# Side-chain replacements in a nanobody designed against Lsr2

The target was Lsr2 from Williamsia muralis, a member of a family of bacterial DNA-binding proteins. The binder was a 124-residue nanobody, numbered sequentially along its chain.

Target sequence: MAKKTVVEFIDDLDGKPIEIDDLNTIEWSWRGVDYVLDTSTPNLEKIEEGKVPFTTVLSKSTRVSGRRRSASGARRATGASGDAGERAAIRAWARDQGYDVGDRGRISSEIVAAYYGQSGAR

Starting nanobody: QVQLVESGGGLVQAGGSLKVSCAASGRSFINYLLAWFRQAPGKEREFVSGIDVGYITDYADSVKGRFTISRDNTKNTVSLQMDSLKPEDTAVYYCAATLSLRGDKRDPEAYDYWGQGTQVTVSS

Modelled complex:
Amino acid sequence: MAKKTVVEFIDDLDGKPIEIDDLNTIEWSWRGVDYVLDTSTPNLEKIEEGKVPFTTVLSKSTRVSGRRRSASGARRATGASGDAGERAAIRAWARDQGYDVGDRGRISSEIVAAYYGQSGAR
Amino acid sequence: QVQLVESGGGLVQAGGSLKVSCAASGRSFINYLLAWFRQAPGKEREFVSGIDVGYITDYADSVKGRFTISRDNTKNTVSLQMDSLKPEDTAVYYCAATLSLRGDKRDPEAYDYWGQGTQVTVSS
């Protein structure tokens, strides 16, 4: 009697089953935390073409056991030019994502949470 | 067809400035890590600068403070402003791109797409 193990893969982007030959497992890092996204070839192509916003990629990815950045990351980023450069990076990113953000002033907590993948919204 | 095409290289005197640019076509690179590498004659290709999807920048120590990387996702371009140029900066400059899903920004093997290169020559 032959035995056969069957594994089902679910697309992280849209929740649909993926055929084994259509599965792409993408490993990536954001701000010191490692993530995995399992998705179909057509959905990967959308990401590669820029048709899936990065905030969606981040929020749909599964966090793999990561470096401890978030708990200690509450401590201020205090590198040489990190804080000023970080705020500029967040603003530039936010404009790409369609947020209404100026060149100066406070960056809303919503935008900051989205940048670090912590919005929780789907 | 995905392409990266560098421009803006040339000959410049030491202490001068030059801006190299890389135009991407065939897809949007908004979700990509973008970088500049360089290769001098007889040397291995080395990391110069990178900018990720979140606009976080990295610079090789030899260029920090003199070079500025930037990206313009609406024009699908990445640029490198090079100030206070030295003869040691003479090299072919390559832009490179990868979907920034996992990688060492400084490792040329992490990059999937490469331009043809543009020559930068800094004379004494």

The site combined a strand segment (Ile26 to Trp30, followed by Arg31), a helix and loop running from Leu44 to Val57, and helical residues further along the target. In the starting model, the nanobody's CDR1 lay against target Ile47, Glu48 and Val52. CDR2 reached Arg31, Phe54, Ala89 to Asp96 and Tyr115, while CDR3 met Ile26, Trp28, Ile47 and Glu48.

All structures and binding outcomes here were computed, not measured. Each mutant was made from, and compared with, the working design, meaning the best one up to that point.

## G54L

G54L greatly lowered predicted affinity. In CDR2, Gly54 had formed a backbone hydrogen bond to target Tyr115. Leucine instead packed on target Trp30 and Phe54, while its neighbor Tyr55 lost its packing on target Ala89, Ala92 and Trp93. In this setting, the added bulk may have displaced the loop.

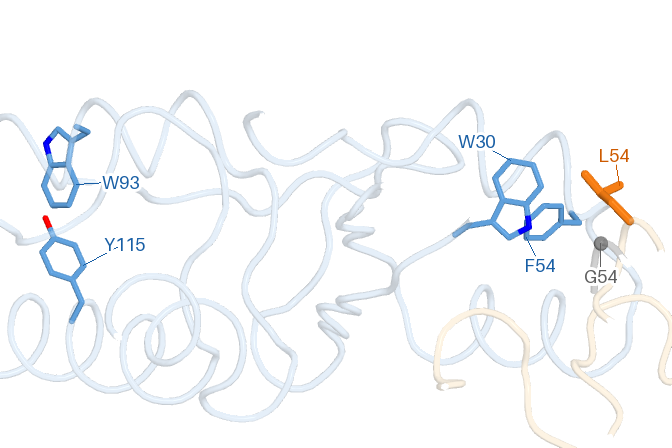
G54L near target Trp30, Phe54, Trp93 and Tyr115, with the old side chain gray, the new one orange and target residues blue. Dashes in these pictures mark polar contacts in a single prediction; a bond that most other predictions lack is treated as absent in the text.

## I56R

The I56R mutant was much less likely to bind, by the model. Ile56 of CDR2 had packed on target Arg31 and Ala89, and the mutant could not be placed with confidence. A positive charge beside Arg31 may have been hard to accommodate in this version of the loop.

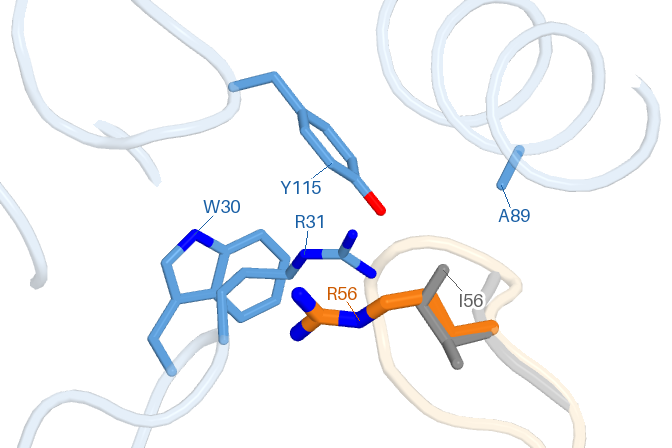
I56R overlaid on the working design's pose, near target Trp30, Arg31 and Ala89.

## G54N

With G54N, predicted binding was sharply reduced. No reliable complex emerged, so the fate of the backbone bond to target Tyr115 was unknown. Both a polar and a nonpolar side chain had now fared poorly here, suggesting that the starting loop relied on glycine's small size or flexibility.

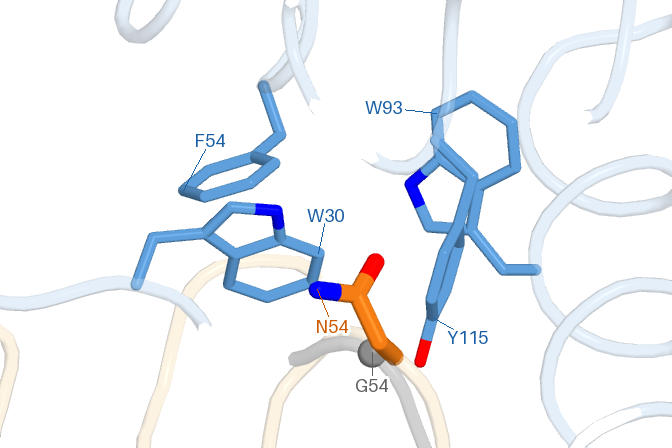
G54N overlaid on the working design's pose, near target Trp30, Phe54 and Tyr115.

## R27H+Y32R+S100W+L101N

R27H+Y32R+S100W+L101N scored far below the working design. In CDR1, histidine only grazed target Glu48, where Arg27 had packed, although Arg32 kept the tyrosine's contacts. In CDR3, Trp100 gained packing on target Ile26, Trp28, Ile47 and Val57, while Asn101 traded leucine's hydrophobic contacts for hydrogen bonds to the target Ser29 backbone. Binder Asn31 also lost its bond to target Ile47. The gains apparently did not offset the losses.

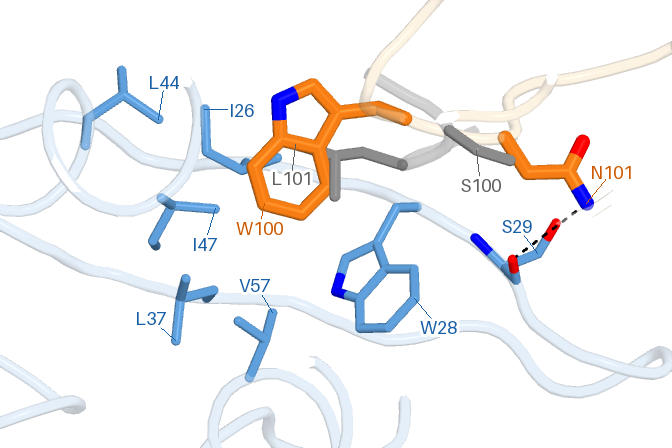
L101N and S100W near target Ile26, Trp28, Ser29, Ile47 and Val57.

## I56P

I56P was predicted to be very harmful. The model found no convincing arrangement to replace the one in which Ile56 met target Arg31 and Ala89. Proline restricts the backbone and lacks an amide hydrogen, so it may have distorted CDR2.

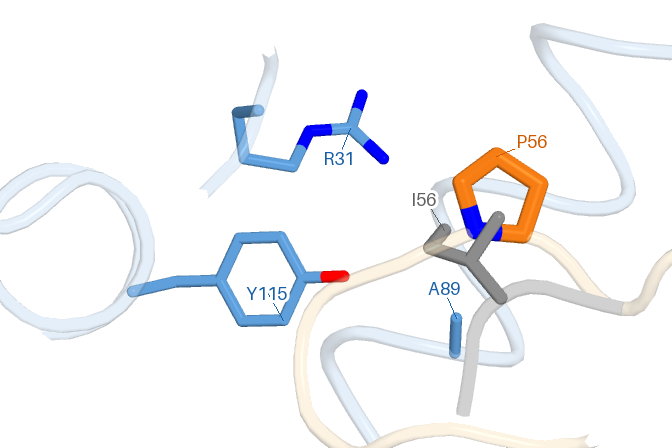
I56P overlaid on the working design's pose, near target Arg31, Ala89 and Tyr115.

## N31I

Predicted affinity was far lower for N31I, and its position on the target was uncertain. Asn31 of CDR1 had hydrogen-bonded to the backbone of target Ile47 and Val52. An isoleucine side chain cannot do this, which probably removed an anchor.

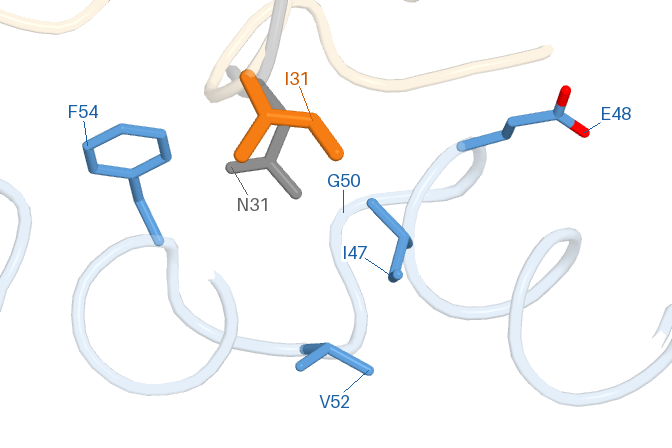
N31I overlaid on the working design's pose, near target Ile47, Gly50 and Val52.

## F29L+Y32W+Y55G+L101F

F29L+Y32W+Y55G+L101F strongly reduced predicted binding and gave no dependable pose. Binder Phe29 had made no steady contact, but Tyr32 had engaged target Glu48, Tyr55 the helix from Ala89 to Asp96, and Leu101 the strand at Ile26 and Trp28. With all three CDRs altered, no one replacement could be blamed.

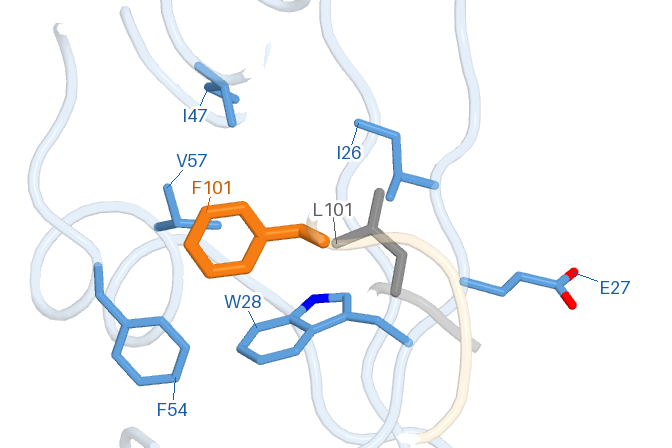
L101F near target Ile26, Trp28, Ile47 and Phe54.

## L101K

L101K left the nanobody far less likely to bind, by the model, with no settled placement. Leu101 had rested on target Ile26 and Trp28. Bringing lysine's charge onto this nonpolar patch was probably costly.

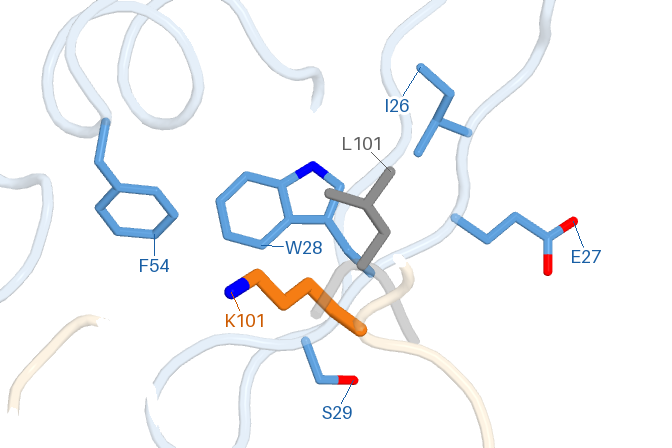
L101K overlaid on the working design's pose, near target Ile26, Glu27 and Trp28.

## Y55I+I56E+S100I+L101T

For Y55I+I56E+S100I+L101T, predicted affinity was lower. Glu56 formed a salt bridge with target Arg31, Ile100 packed on target Trp28, Trp30 and Phe54, and Thr101 kept leucine's partners. However, Ile55 had none of the tyrosine's helix contacts, and binder Gly54 lost its bond to target Tyr115. These CDR2 losses may have outweighed the new contacts.

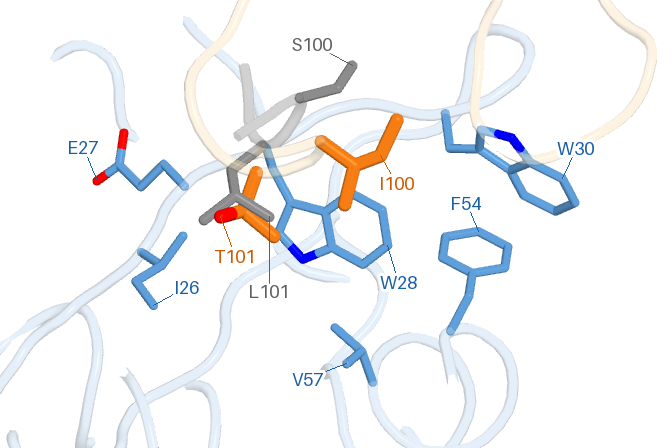
L101T and S100I near target Ile26, Trp28, Trp30 and Phe54.

## R27G+S28T+G54I+L101I

The R27G+S28T+G54I+L101I mutant scored well below the working design. It removed the Arg27 side chain from target Glu48 and placed beta-branched residues at the peripheral Ser28, at Gly54 near target Tyr115 and at Leu101 on the target strand. The modelled complex was too uncertain to separate these effects.

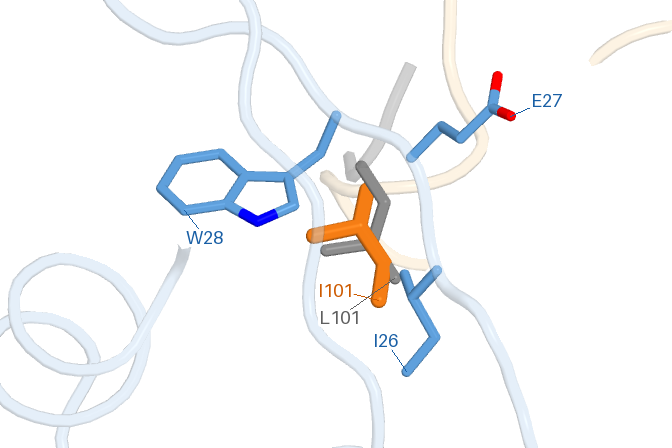
L101I overlaid on the working design's pose, near target Ile26, Glu27 and Trp28.

## S100V

S100V improved predicted binding and became the working design. Ser100 of CDR3 had made only marginal contact with target Trp28, whereas valine packed on target Phe54. A compact nonpolar side chain probably suited this aromatic surface better than a hydroxyl. The larger tryptophan and isoleucine had also packed in this region, but their accompanying replacements obscured their value.

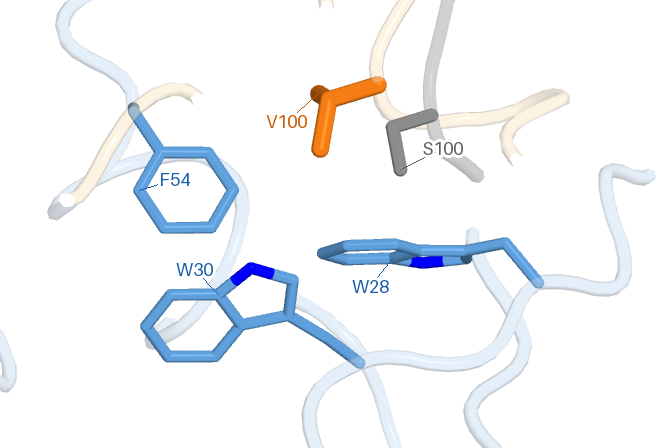
S100V near target Trp28, Trp30 and Phe54.

## Y32G+G54Y+Y55G+L101F

Y32G+G54Y+Y55G+L101F was predicted to be highly harmful. The glycines removed the rings that had packed on target Glu48 and the Ala89 to Asp96 helix. New rings replaced Gly54 and Leu101, the latter now also in contact with target Ile47 in the working design. No credible pose remained, perhaps because the binding surface had changed shape so extensively.

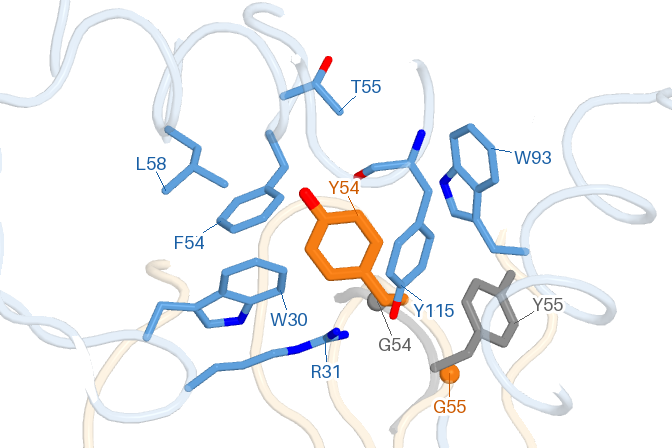
G54Y and Y55G overlaid on the working design's pose, near target Trp30, Phe54, Trp93 and Tyr115.

## R27Y+D52W+L99V+L101W

Predicted affinity fell steeply with R27Y+D52W+L99V+L101W, and the placement was unreliable. Binder Arg27 and Leu99 had both packed on target Glu48, Asp52 had lain at the edge of target Trp30 and Arg31, and Leu101 had covered target Ile26, Trp28 and Ile47. Crowding by the tryptophans and the loss of complementary charges were both possible causes.

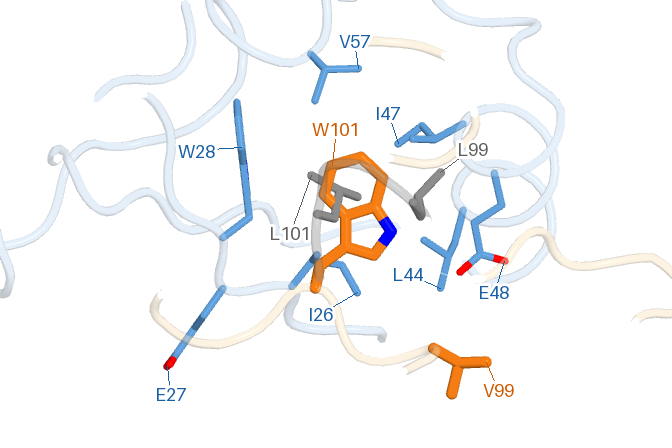
L101W and L99V near target Ile26, Trp28, Ile47 and Glu48.

## N31G+Y32N+V53T+I56M

N31G+Y32N+V53T+I56M was much less likely to bind, by the model, and could not be positioned reliably. It replaced the CDR1 pair that bonded to the target backbone at Ile47, Glu48 and Val52. It also made Val53 more polar beside target Phe54 and changed Ile56 beside target Arg31. Losing Asn31 may have sufficed, given N31I, but this mutant did not isolate it.

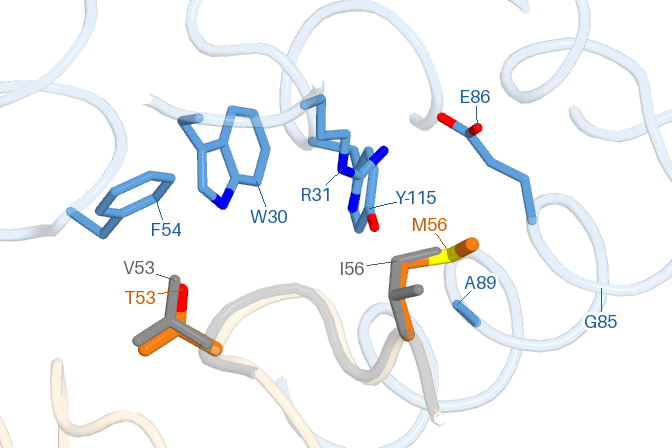
V53T and I56M overlaid on the working design's pose, near target Arg31, Phe54 and Ala89.

## S28T+Y32A+V53F+G54Y

S28T+Y32A+V53F+G54Y scored far below the working design, with no trustworthy complex. Binder Ser28 had only skimmed target Glu48 to Gly50, but alanine removed the Tyr32 ring from Glu48. Adjacent aromatic residues at binder positions 53 and 54 may also have overfilled the space by target Phe54 and Tyr115.

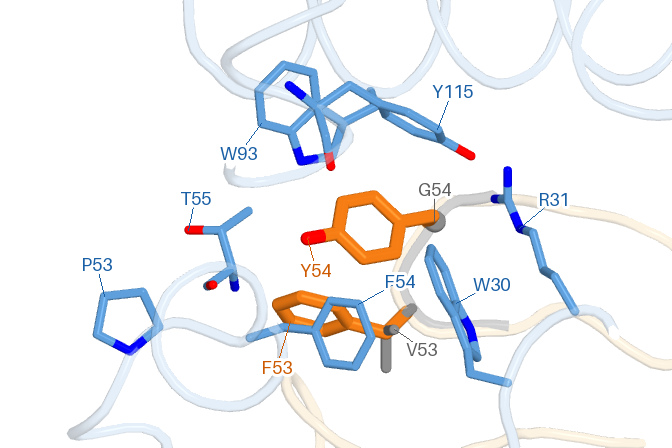
G54Y and V53F overlaid on the working design's pose, near target Trp30, Phe54 and Tyr115.

## F29L+G54L+I56R+D58E

F29L+G54L+I56R+D58E had higher predicted affinity and was carried forward. Leu54 packed on target Trp30 and Phe54, this time keeping the backbone bond to Tyr115. Arg56 remained near the like charge of target Arg31, but formed salt bridges with Asp83 and Glu86 and packed on Gly85 and Glu86. Elsewhere, binder Arg27 paired with target Glu48, Asp52 paired with Arg31, and Val53 gained packing on Trp30. Leu29 and Glu58 made no steady contact.

G54L and I56R had each been predicted to be very harmful alone in the starting design. Their effect therefore appeared to depend on context, whether each other, Val100 or the two non-contacting replacements.

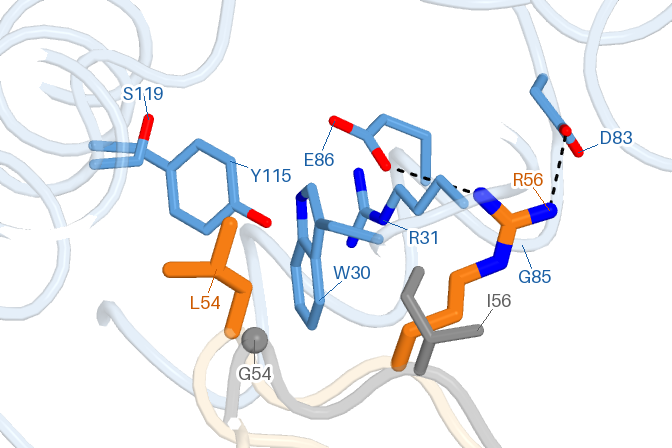
I56R and G54L near target Trp30, Arg31, Asp83, Glu86 and Tyr115.

## D104G

D104G greatly reduced predicted binding and left the pose uncertain. Asp104 of CDR3 had no steady target contact, so the interface did not explain the result. An indirect effect on loop shape was possible.

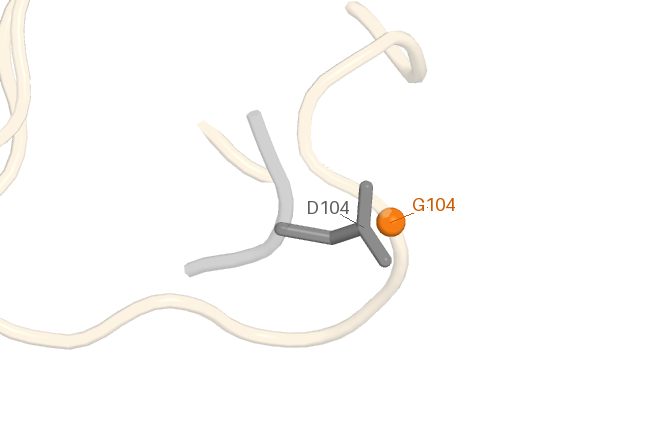
D104G overlaid on the working design's pose, with no target residue close enough to be drawn.

## L33Y+Y55G+T98L+D104G

L33Y+Y55G+T98L+D104G scored above the working design and replaced it. Binder positions 33, 98 and 104 had no steady contact before or after. Gly55 gave up the tyrosine's helix packing and hydrogen bond to target Asp96, and only brushed Arg31. Binder Arg27 gained packing on target Glu49 but lost its salt bridge to Glu48. Val100 gained target Trp28, while it and Asp52 lost packing on Trp30.

These contacts did not explain the improvement. The replacements may have reshaped the loops together, which would fit D104G being tolerated here but not alone.

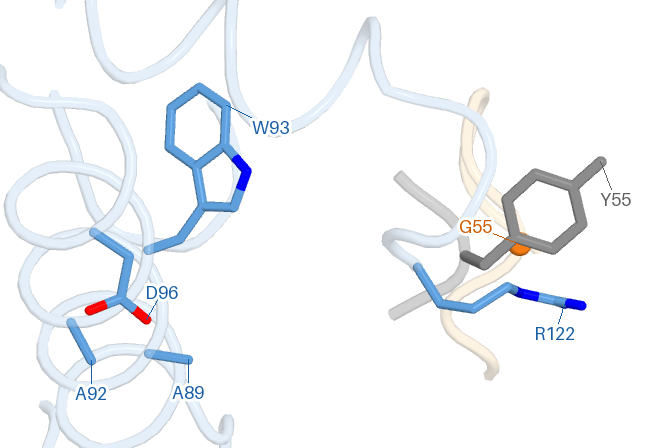
Y55G near target Ala89, Ala92, Trp93 and Asp96.

## The final design and what the target favors

The best design carried F29L+L33Y+G54L+Y55G+I56R+D58E+T98L+S100V+D104G. It scored far above the starting nanobody, and its interface was predicted with confidence.

Final nanobody: QVQLVESGGGLVQAGGSLKVSCAASGRSLINYYLAWFRQAPGKEREFVSGIDVLGRTEYADSVKGRFTISRDNTKNTVSLQMDSLKPEDTAVYYCAALLVLRGGKRDPEAYDYWGQGTQVTVSS

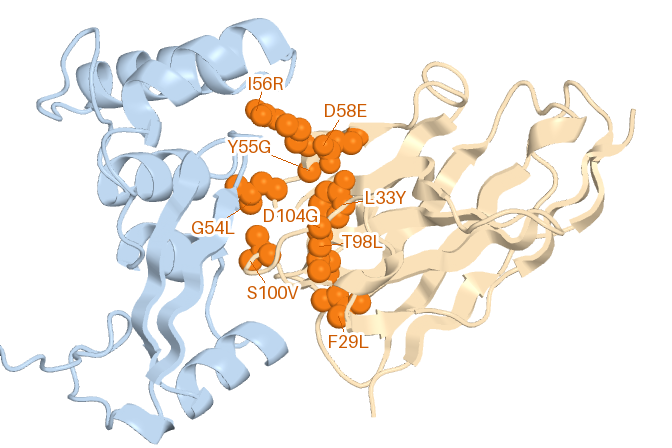
The final complex, with the target pale blue, the binder pale orange and side chains that differ from the start as orange spheres.

The predictions favored aliphatic side chains over the target's nonpolar surface. Binder Val53 and Leu54 covered target Trp30 and Phe54, with Leu54 also reaching Tyr116. Val100 met Trp28 and Phe54, and Leu101 met Ile26, Trp28 and Ile47. Only S100V was shown to improve predicted binding on its own.

Around this core, the models favored polar partners. Binder Asn31 and Tyr32 bonded to the target backbone at Ile47, Val52 and Glu48, and Arg27 and Leu99 packed on Glu48. Binder Asp52 paired with target Arg31, Arg56 with Asp83 and Glu86, and Arg102 with Glu48. Tyr55's hold on the helix was dispensable in the final context.

The predictions argued against removing the hydrogen-bonding side chain at binder position 31, placing a positive charge at 101 or putting proline at 56. Every mutant that changed Tyr32 or Leu101 scored lower, although most carried other replacements. Leu54, Arg56 and Gly104 were favored only in combination with other changes, so the predictions did not support introducing them singly.